# Fitting a Helical Minibinder to a Polyketide Cyclase/Dehydrase

How does a small protein grip a surface that is both oily and charged? This site, on a polyketide cyclase/dehydrase from Alphaproteobacteria, presented a leucine-rich helical stretch bordered by arginines. Leucines favor being hidden from water, whereas arginines need water or a polar partner.

The target sequence, possibly one domain of the protein: MKFKVSEDIDAPAQITWARFTDFSGIEADAKGRGADIARVGNWSDPAEGCGWRGSIKVRGRVRPVTSKISAIHQPERCEIATTIGGMDAVYEMAFLSLRDDMTRVQVVLDLSANTLSARLAMQTLKLARGRVMQRLQGLLARQGNLAEEDYRRARD

The starting minibinder, 74 residues long: SKKERKAKLRKNWKDQKQDYKDIMAEMIELVREDAAKAGGEERKKIIEAGKEARKEERQIKKEVKKQYKEKLAQ

Folding the sequences together gives this model.
């Protein structure tokens, strides 16, 4: 099941990339949502194969989580592959420079199910498509606003 | 051992049954909330989609229960 969202950001690709690939911020957000994760790989120079491993509590039960950077081509593309229990999630960010000061960000979230619980959750997620889309759009808007603010600061 | 394998299978099935109950309850609540916000034809579409999703979830549970019984018999 795929969710695709897009936003045009009034900032250059490199500045936009930095806000959307803030891995420390992504990690902090996951921990704030109850994930108990630790970094895997050499994070002084993040590359393919860097990621996280640990657990998260889902519906009262602890599920294993693994996540990794499965592709990274700065400033054009980053892909994060995550497994939580029996659910696989591939999160792809693409950055298209429309102009020197405008970047189109396209995000694709691709979910697949390998277990009973994941297959059942997929049926519920189909009904909740609008909620998932709103969350993704909100993420793009927030990070996009931050990128535009960074660009204004860089010009000052 | 067979005993340890069967115990693991039974525990996994028990956990999956609880997940089914919890996910079904979440779906029912989702449909109820969305239907309450909609009117007319949109409300009817929401309720019908919920009925179809419940039918599909029931079929998935039947498939997995059958697989569990087959594995347990081995």

Nothing was measured at the bench; all structures and effects on binding were computed. In each trial, a script made replacements in the template, meaning the best design so far.

## The central leucines and their arginine border

Trial 1 made Asp15Gln/Ile23Tyr/Glu33Trp in the binder's first helix. Asp15 had grazed target Arg61, Ile23 had rested against target Arg59, Ser117 and Leu120, and Glu33 had formed a salt bridge with target Arg131. Computed binding went down sharply. No reliable bound arrangement emerged, so crowding by tyrosine and loss of the charge pair were only possible explanations.

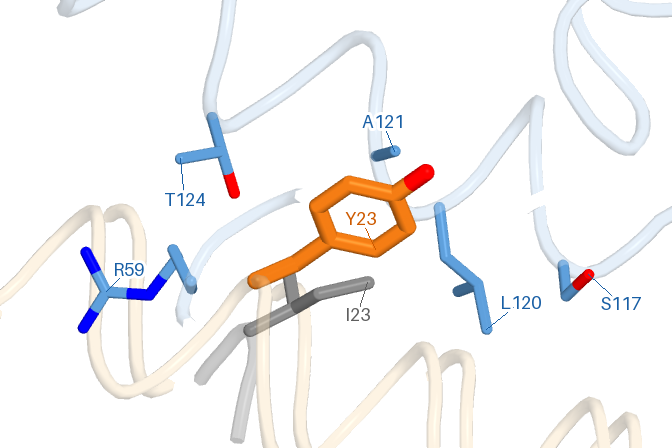
Ile23Tyr is shown near target Arg59, Ser117 and Leu120, with the old side chain gray, the new one orange and target residues blue. Only one of the repeated predictions is pictured each time, with dashes for its possible hydrogen bonds; only those that persist from model to model count as bonds in the text.

Trial 2 combined Ile23Lys/Gly50Leu/Ile60Trp. Besides the same Ile23, it changed two residues of the binder's second helix: Gly50, at the fringe of target Leu127, and Ile60, which lay against target Leu116, Arg119 and Leu120. The variant was expected to be a far weaker binder. Its placement was uncertain, but a positive charge near arginines and added bulk could each have interfered.

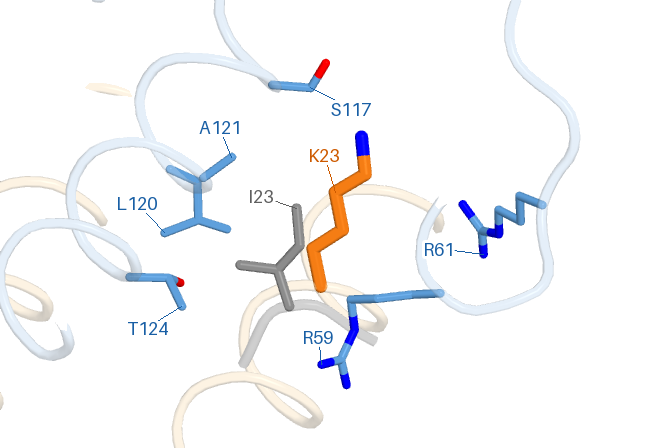
Ile23Lys is shown with target Arg59, Arg61, Ser117 and Leu120.

In trial 3, the replacements were Asp19Ala/Ile23Val/Ala25Lys. Binder Asp19 had formed salt bridges with target Arg61 and Arg63 and a hydrogen bond with target Ser117. Binder Ile23 sat a turn away, and Ala25 had no consistent partner. The predicted effect was strongly negative. No dependable complex was obtained, perhaps because alanine could not sustain that polar network.

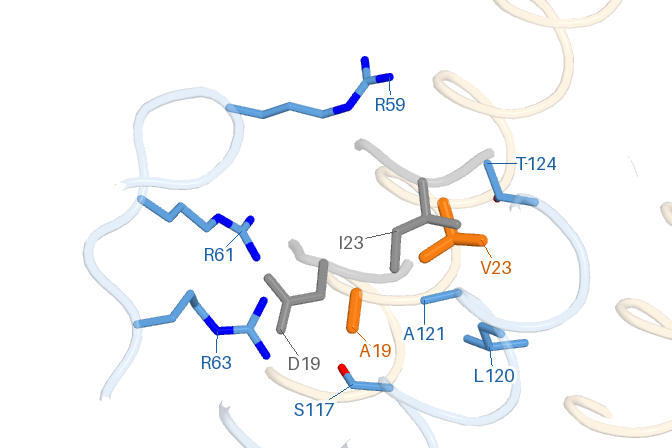
Ile23Val and Asp19Ala appear beside target Arg61, Arg63, Ser117 and Leu120.

Trial 4 brought Asp15Asn/Met27Phe/Glu57Asp. Binder Asp15 was peripheral, while Met27 had touched target Thr124 and Leu127, and Glu57 had touched target Leu120 and Gln123. This design was far inferior by the score. Without a trustworthy pose, a poor fit of the rigid ring or the shorter acid remained conjecture.

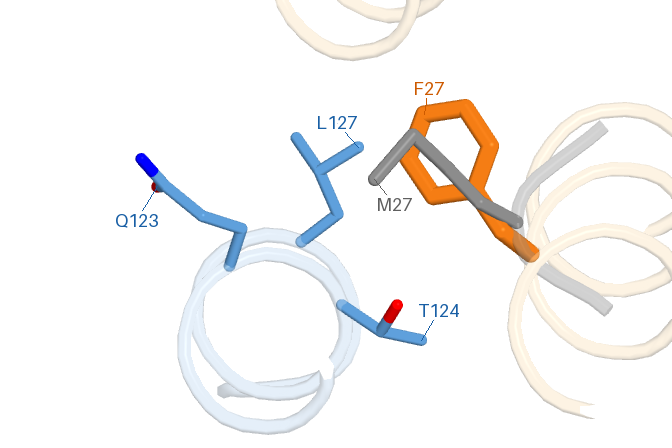
Met27Phe is drawn with target Gln123, Thr124 and Leu127.

Trial 5 tested Asp15Val/Tyr20Gly/Leu30Ala. Along with Asp15, it replaced binder Tyr20, which met target Leu120, and binder Leu30, which met target Leu127, Ala128 and Arg131. The set was expected to reduce affinity greatly. The binder could not be placed reliably; plausibly it had lost nonpolar surface, and glycine may have loosened its helix.

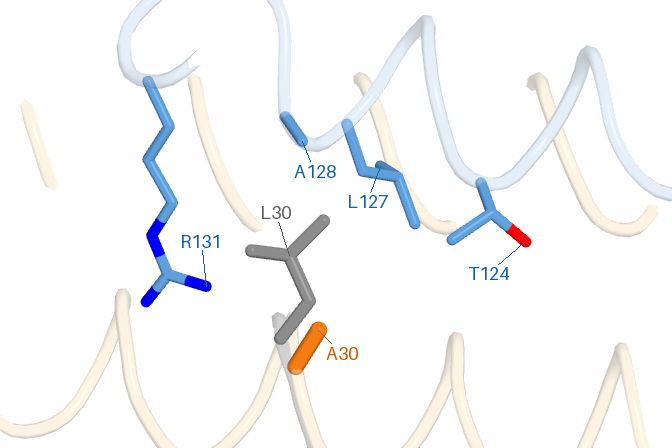
Leu30Ala is shown facing target Leu127, Ala128 and Arg131.

## Around target Leu127 and Arg131

Trial 6 introduced Val31Trp/Asp34Tyr/Val64Leu. On the binder, Val31 had brushed target Leu127, Asp34 had paired with target Arg131, and Val64 had leaned on target Leu116. Computed binding fell steeply. The geometry was unresolved, though losing a salt bridge while adding large rings offered a possible reason.

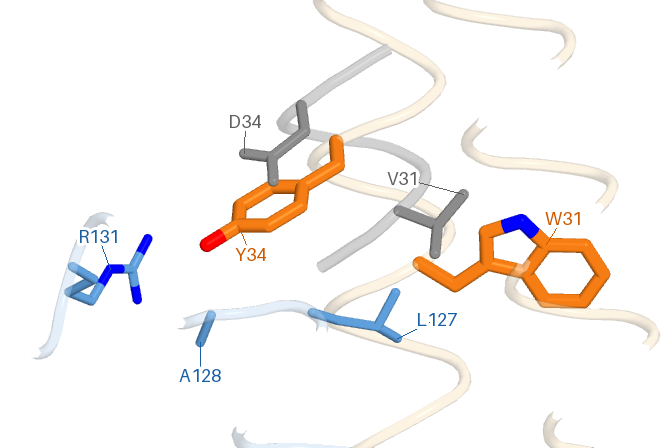
Asp34Tyr and Val31Trp appear with target Leu127, Ala128 and Arg131.

Trial 7 made Glu26Tyr/Asp34Tyr/Ala49Lys. Apart from Asp34 and its salt bridge, these binder residues had been marginal, Glu26 just reaching target Arg59 and Ala49 just reaching target Leu127. The predicted effect was heavily negative, and no credible pose resulted. Asp34Tyr was shared with the previous trial and was therefore a suspect, but it was never tested alone.

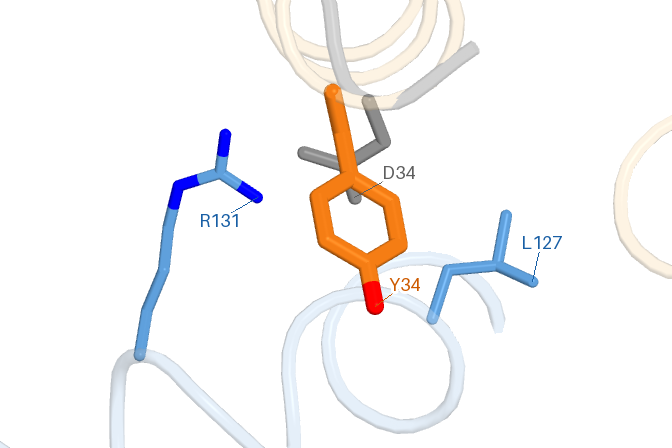
Asp34Tyr is shown near target Leu127 and Arg131, with the variant laid onto the template's pose.

Trial 8 made only Val31Leu, where the binder's valine had skimmed target Leu127. The variant was inferior by the score. It had no reliable pose, so contacts could not explain why so modest a replacement mattered.

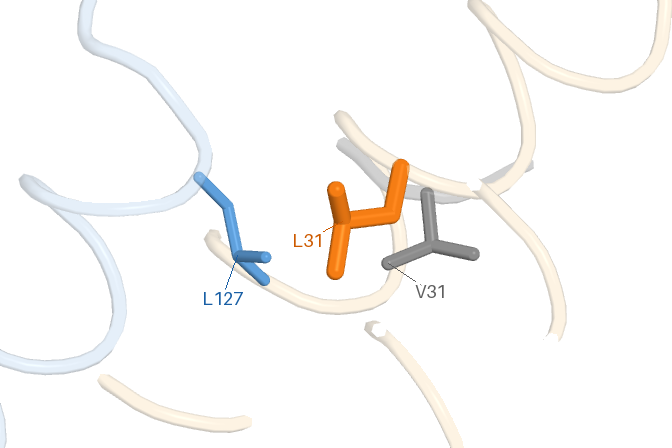
Val31Leu is overlaid on the template's pose beside target Leu127.

Trial 9 changed the binder's second helix with Ala49Trp/Glu57His/Glu63Asn. Ala49 had bordered target Leu127, Glu57 had lain against target Leu120 and Gln123, and Glu63 had formed a salt bridge with target Arg119. A much weaker binder was expected. With the complex poorly defined, added bulk could not be separated from lost charge.

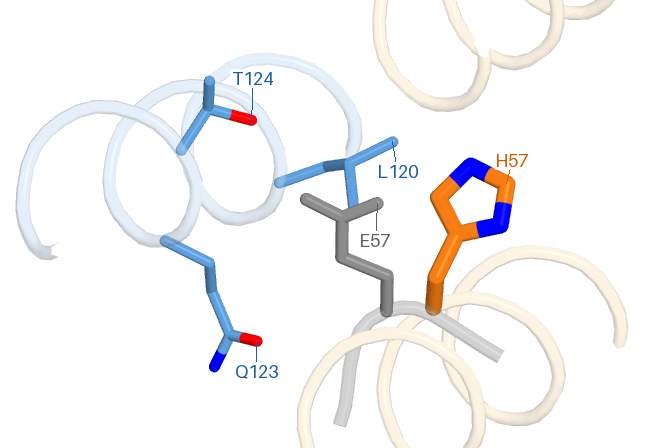
Glu57His is drawn with target Leu120, Gln123 and Thr124.

## The strand arginines and target Ser117

Trial 10 isolated Asp19Ala, replacing the binder carboxylate that linked target Arg61, Arg63 and Ser117. This alone was expected to reduce affinity severely. No convincing pose remained, suggesting that the network helped locate the binder and that its loss could have sufficed in trial 3.

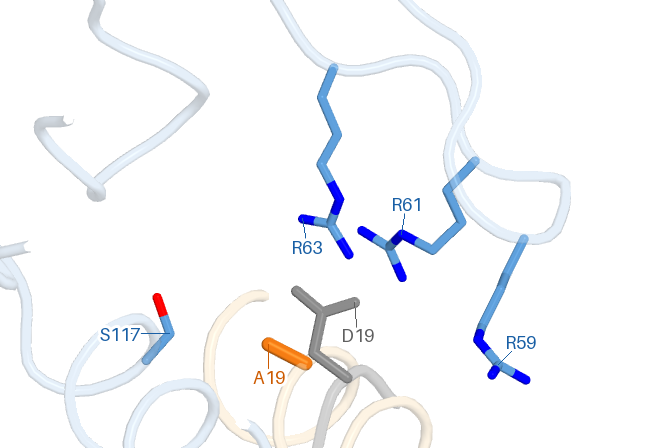
Asp19Ala is shown among target Arg59, Arg61, Arg63 and Ser117.

Trial 11 replaced the same arginine-paired residue through Asp19Tyr. Computed binding again went far down, with no dependable placement. Since neither a small side chain nor a large one bearing a hydroxyl could substitute, the compact negative charge probably mattered. The starting design was still the template.

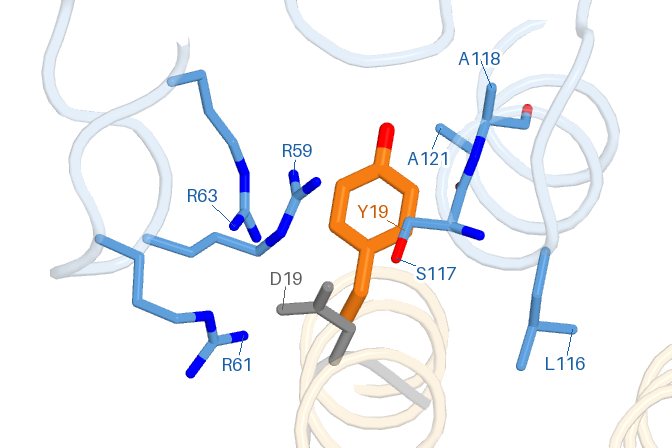
Asp19Tyr is superimposed on the template's pose near target Arg61, Arg63 and Ser117.

## The helical face from target Leu116 to Leu125

Trial 12 combined Gln16Phe/Met27Thr/Glu57Leu. Binder Gln16 had touched target Leu116, Met27 had touched target Thr124 and Leu127, and Glu57 had touched target Leu120 and Gln123. The combination was expected to enhance affinity greatly, and it became the template.

Binder Phe16 now spread across target Leu116, Ser117 and Leu120, Thr27 hydrogen-bonded to target Thr124, and Leu57 kept the glutamate's partners. Meanwhile, binder Ile23 lost its contact with target Ser117, as did binder Ile60 with target Leu116. Better nonpolar cover for target Leu120 and the new hydrogen bond may have outweighed those losses, but no single replacement could be credited.

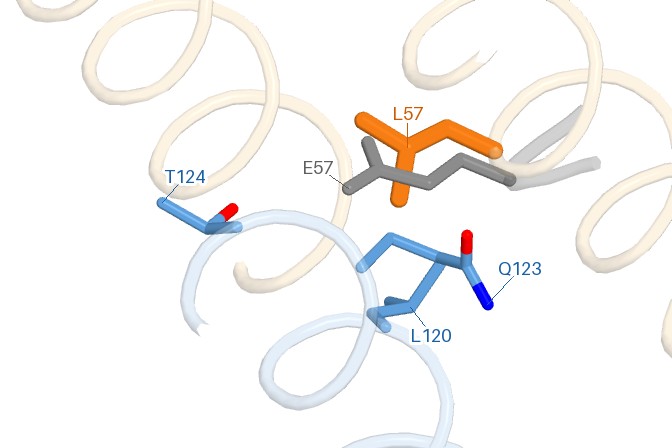
Glu57Leu appears against target Leu120, Gln123 and Thr124.

Trial 13 made Glu26Trp. In the new template, this binder glutamate lay against target Arg59 and formed a salt bridge with it. The predicted effect was positive, and the replacement was carried forward. Tryptophan kept contact with target Arg59 and also reached Ala121, Thr124 and Leu125, while binder Asp22 gained a salt bridge with target Arg61. The broad ring probably buried enough surface to repay the lost charge pair.

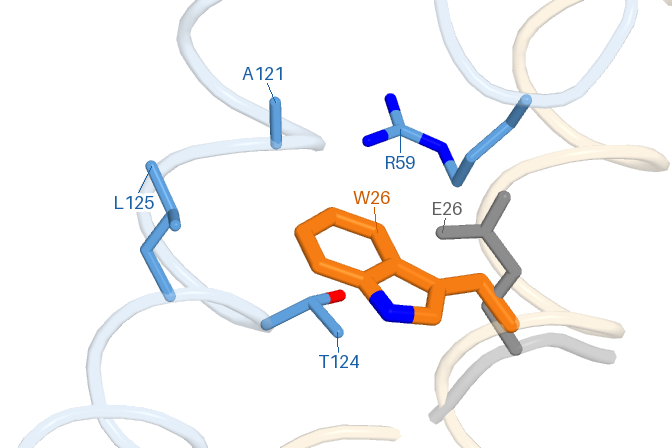
Glu26Trp is shown with target Arg59, Ala121, Thr124 and Leu125.

Trial 14 tried Trp26Asp, exchanging the ring that spanned that patch. Computed binding went down, so tryptophan stayed. Aspartate restored a salt bridge with target Arg59 but did not reach the helical residues. Both acids had now ranked below tryptophan, suggesting that coverage mattered more than charge here.

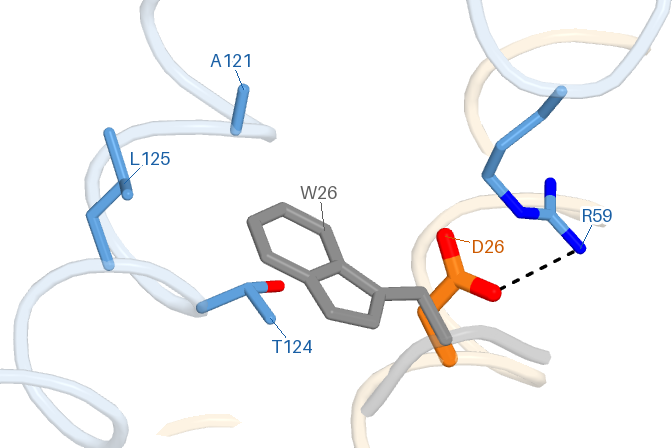
Trp26Asp is drawn beside target Arg59, Ala121, Thr124 and Leu125.

## The Arg131 rim and Leu120 patch of the target

Trial 15 made Gln18Tyr/Glu33Ile/Asp34His. Binder Gln18 had scarcely reached target Arg61, while Glu33 and Asp34 had both paired with target Arg131. The variant was expected to be a weaker binder and was set aside. Tyr18 settled against target Arg61, and binder Asp22 gained a salt bridge with target Arg59. However, Ile33 had no lasting partner, and His34 only grazed target Leu127 and Ala128. Losing the acids probably cost more than the new contacts returned.

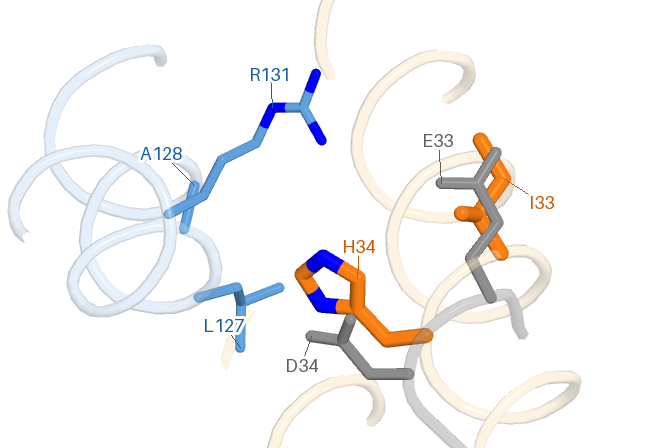
Asp34His and Glu33Ile appear near target Leu127, Ala128 and Arg131.

Trial 16 tested Phe16Val/Asp34Ser/Leu57Phe. Binder Phe16 had covered target Leu116, Ser117 and Leu120, Asp34 had paired with target Arg131, and Leu57 had met target Leu120 and Gln123. By the score, the result was far inferior to the template. Val16 merely brushed target Ser117, Ser34 offered target Arg131 a hydrogen bond in place of a salt bridge, and Phe57 kept the leucine's partners. Reduced nonpolar cover and the missing charge were both plausible causes.

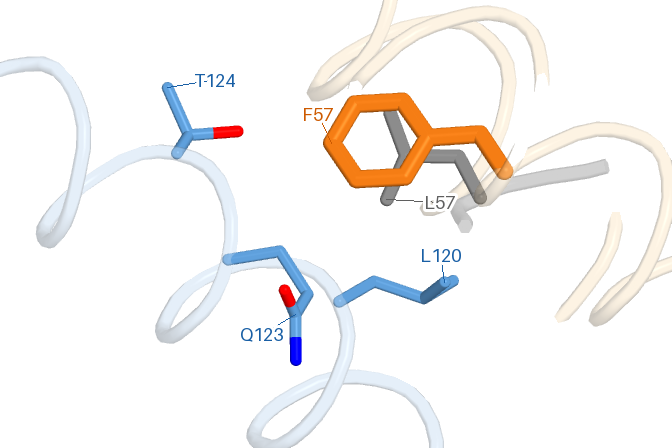
Leu57Phe is shown with target Leu120, Gln123 and Thr124.

## The interface as a whole

The best design came from trial 13. It carried Gln16Phe/Glu26Trp/Met27Thr/Glu57Leu and was expected to be a far stronger binder than the start.

Its sequence: SKKERKAKLRKNWKDFKQDYKDIMAWTIELVREDAAKAGGEERKKIIEAGKEARKELRQIKKEVKKQYKEKLAQ

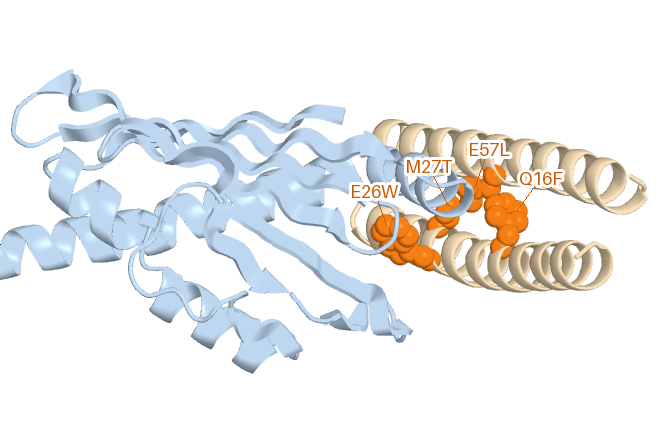
The whole final complex is shown with the target pale blue, the binder pale orange and the side chains that differ from the start as orange spheres.

The predictions favored a largely nonpolar center with acids at its borders. Single replacements gave the clearest support to binder Asp19, facing target Arg61, Arg63 and Ser117, and to a broad aromatic ring at binder position 26. Binder Phe16, Thr27 and Leu57 were favored as a group, supplying a ring and an aliphatic side chain around target Leu120 and a hydroxyl for target Thr124. Binder Tyr20, Ile23, Leu30, Ala53, Ile60 and Val64 added packing, and Glu33 and Asp34 paired with target Arg131, although none was tested alone.

The predictions argued against removing the charge at binder position 19, placing an acid at 26 or lengthening Val31 to leucine. More tentatively, because the evidence came from combined replacements, they disfavored shrinking binder Phe16, changing Ile23 or giving up the acids facing target Arg131.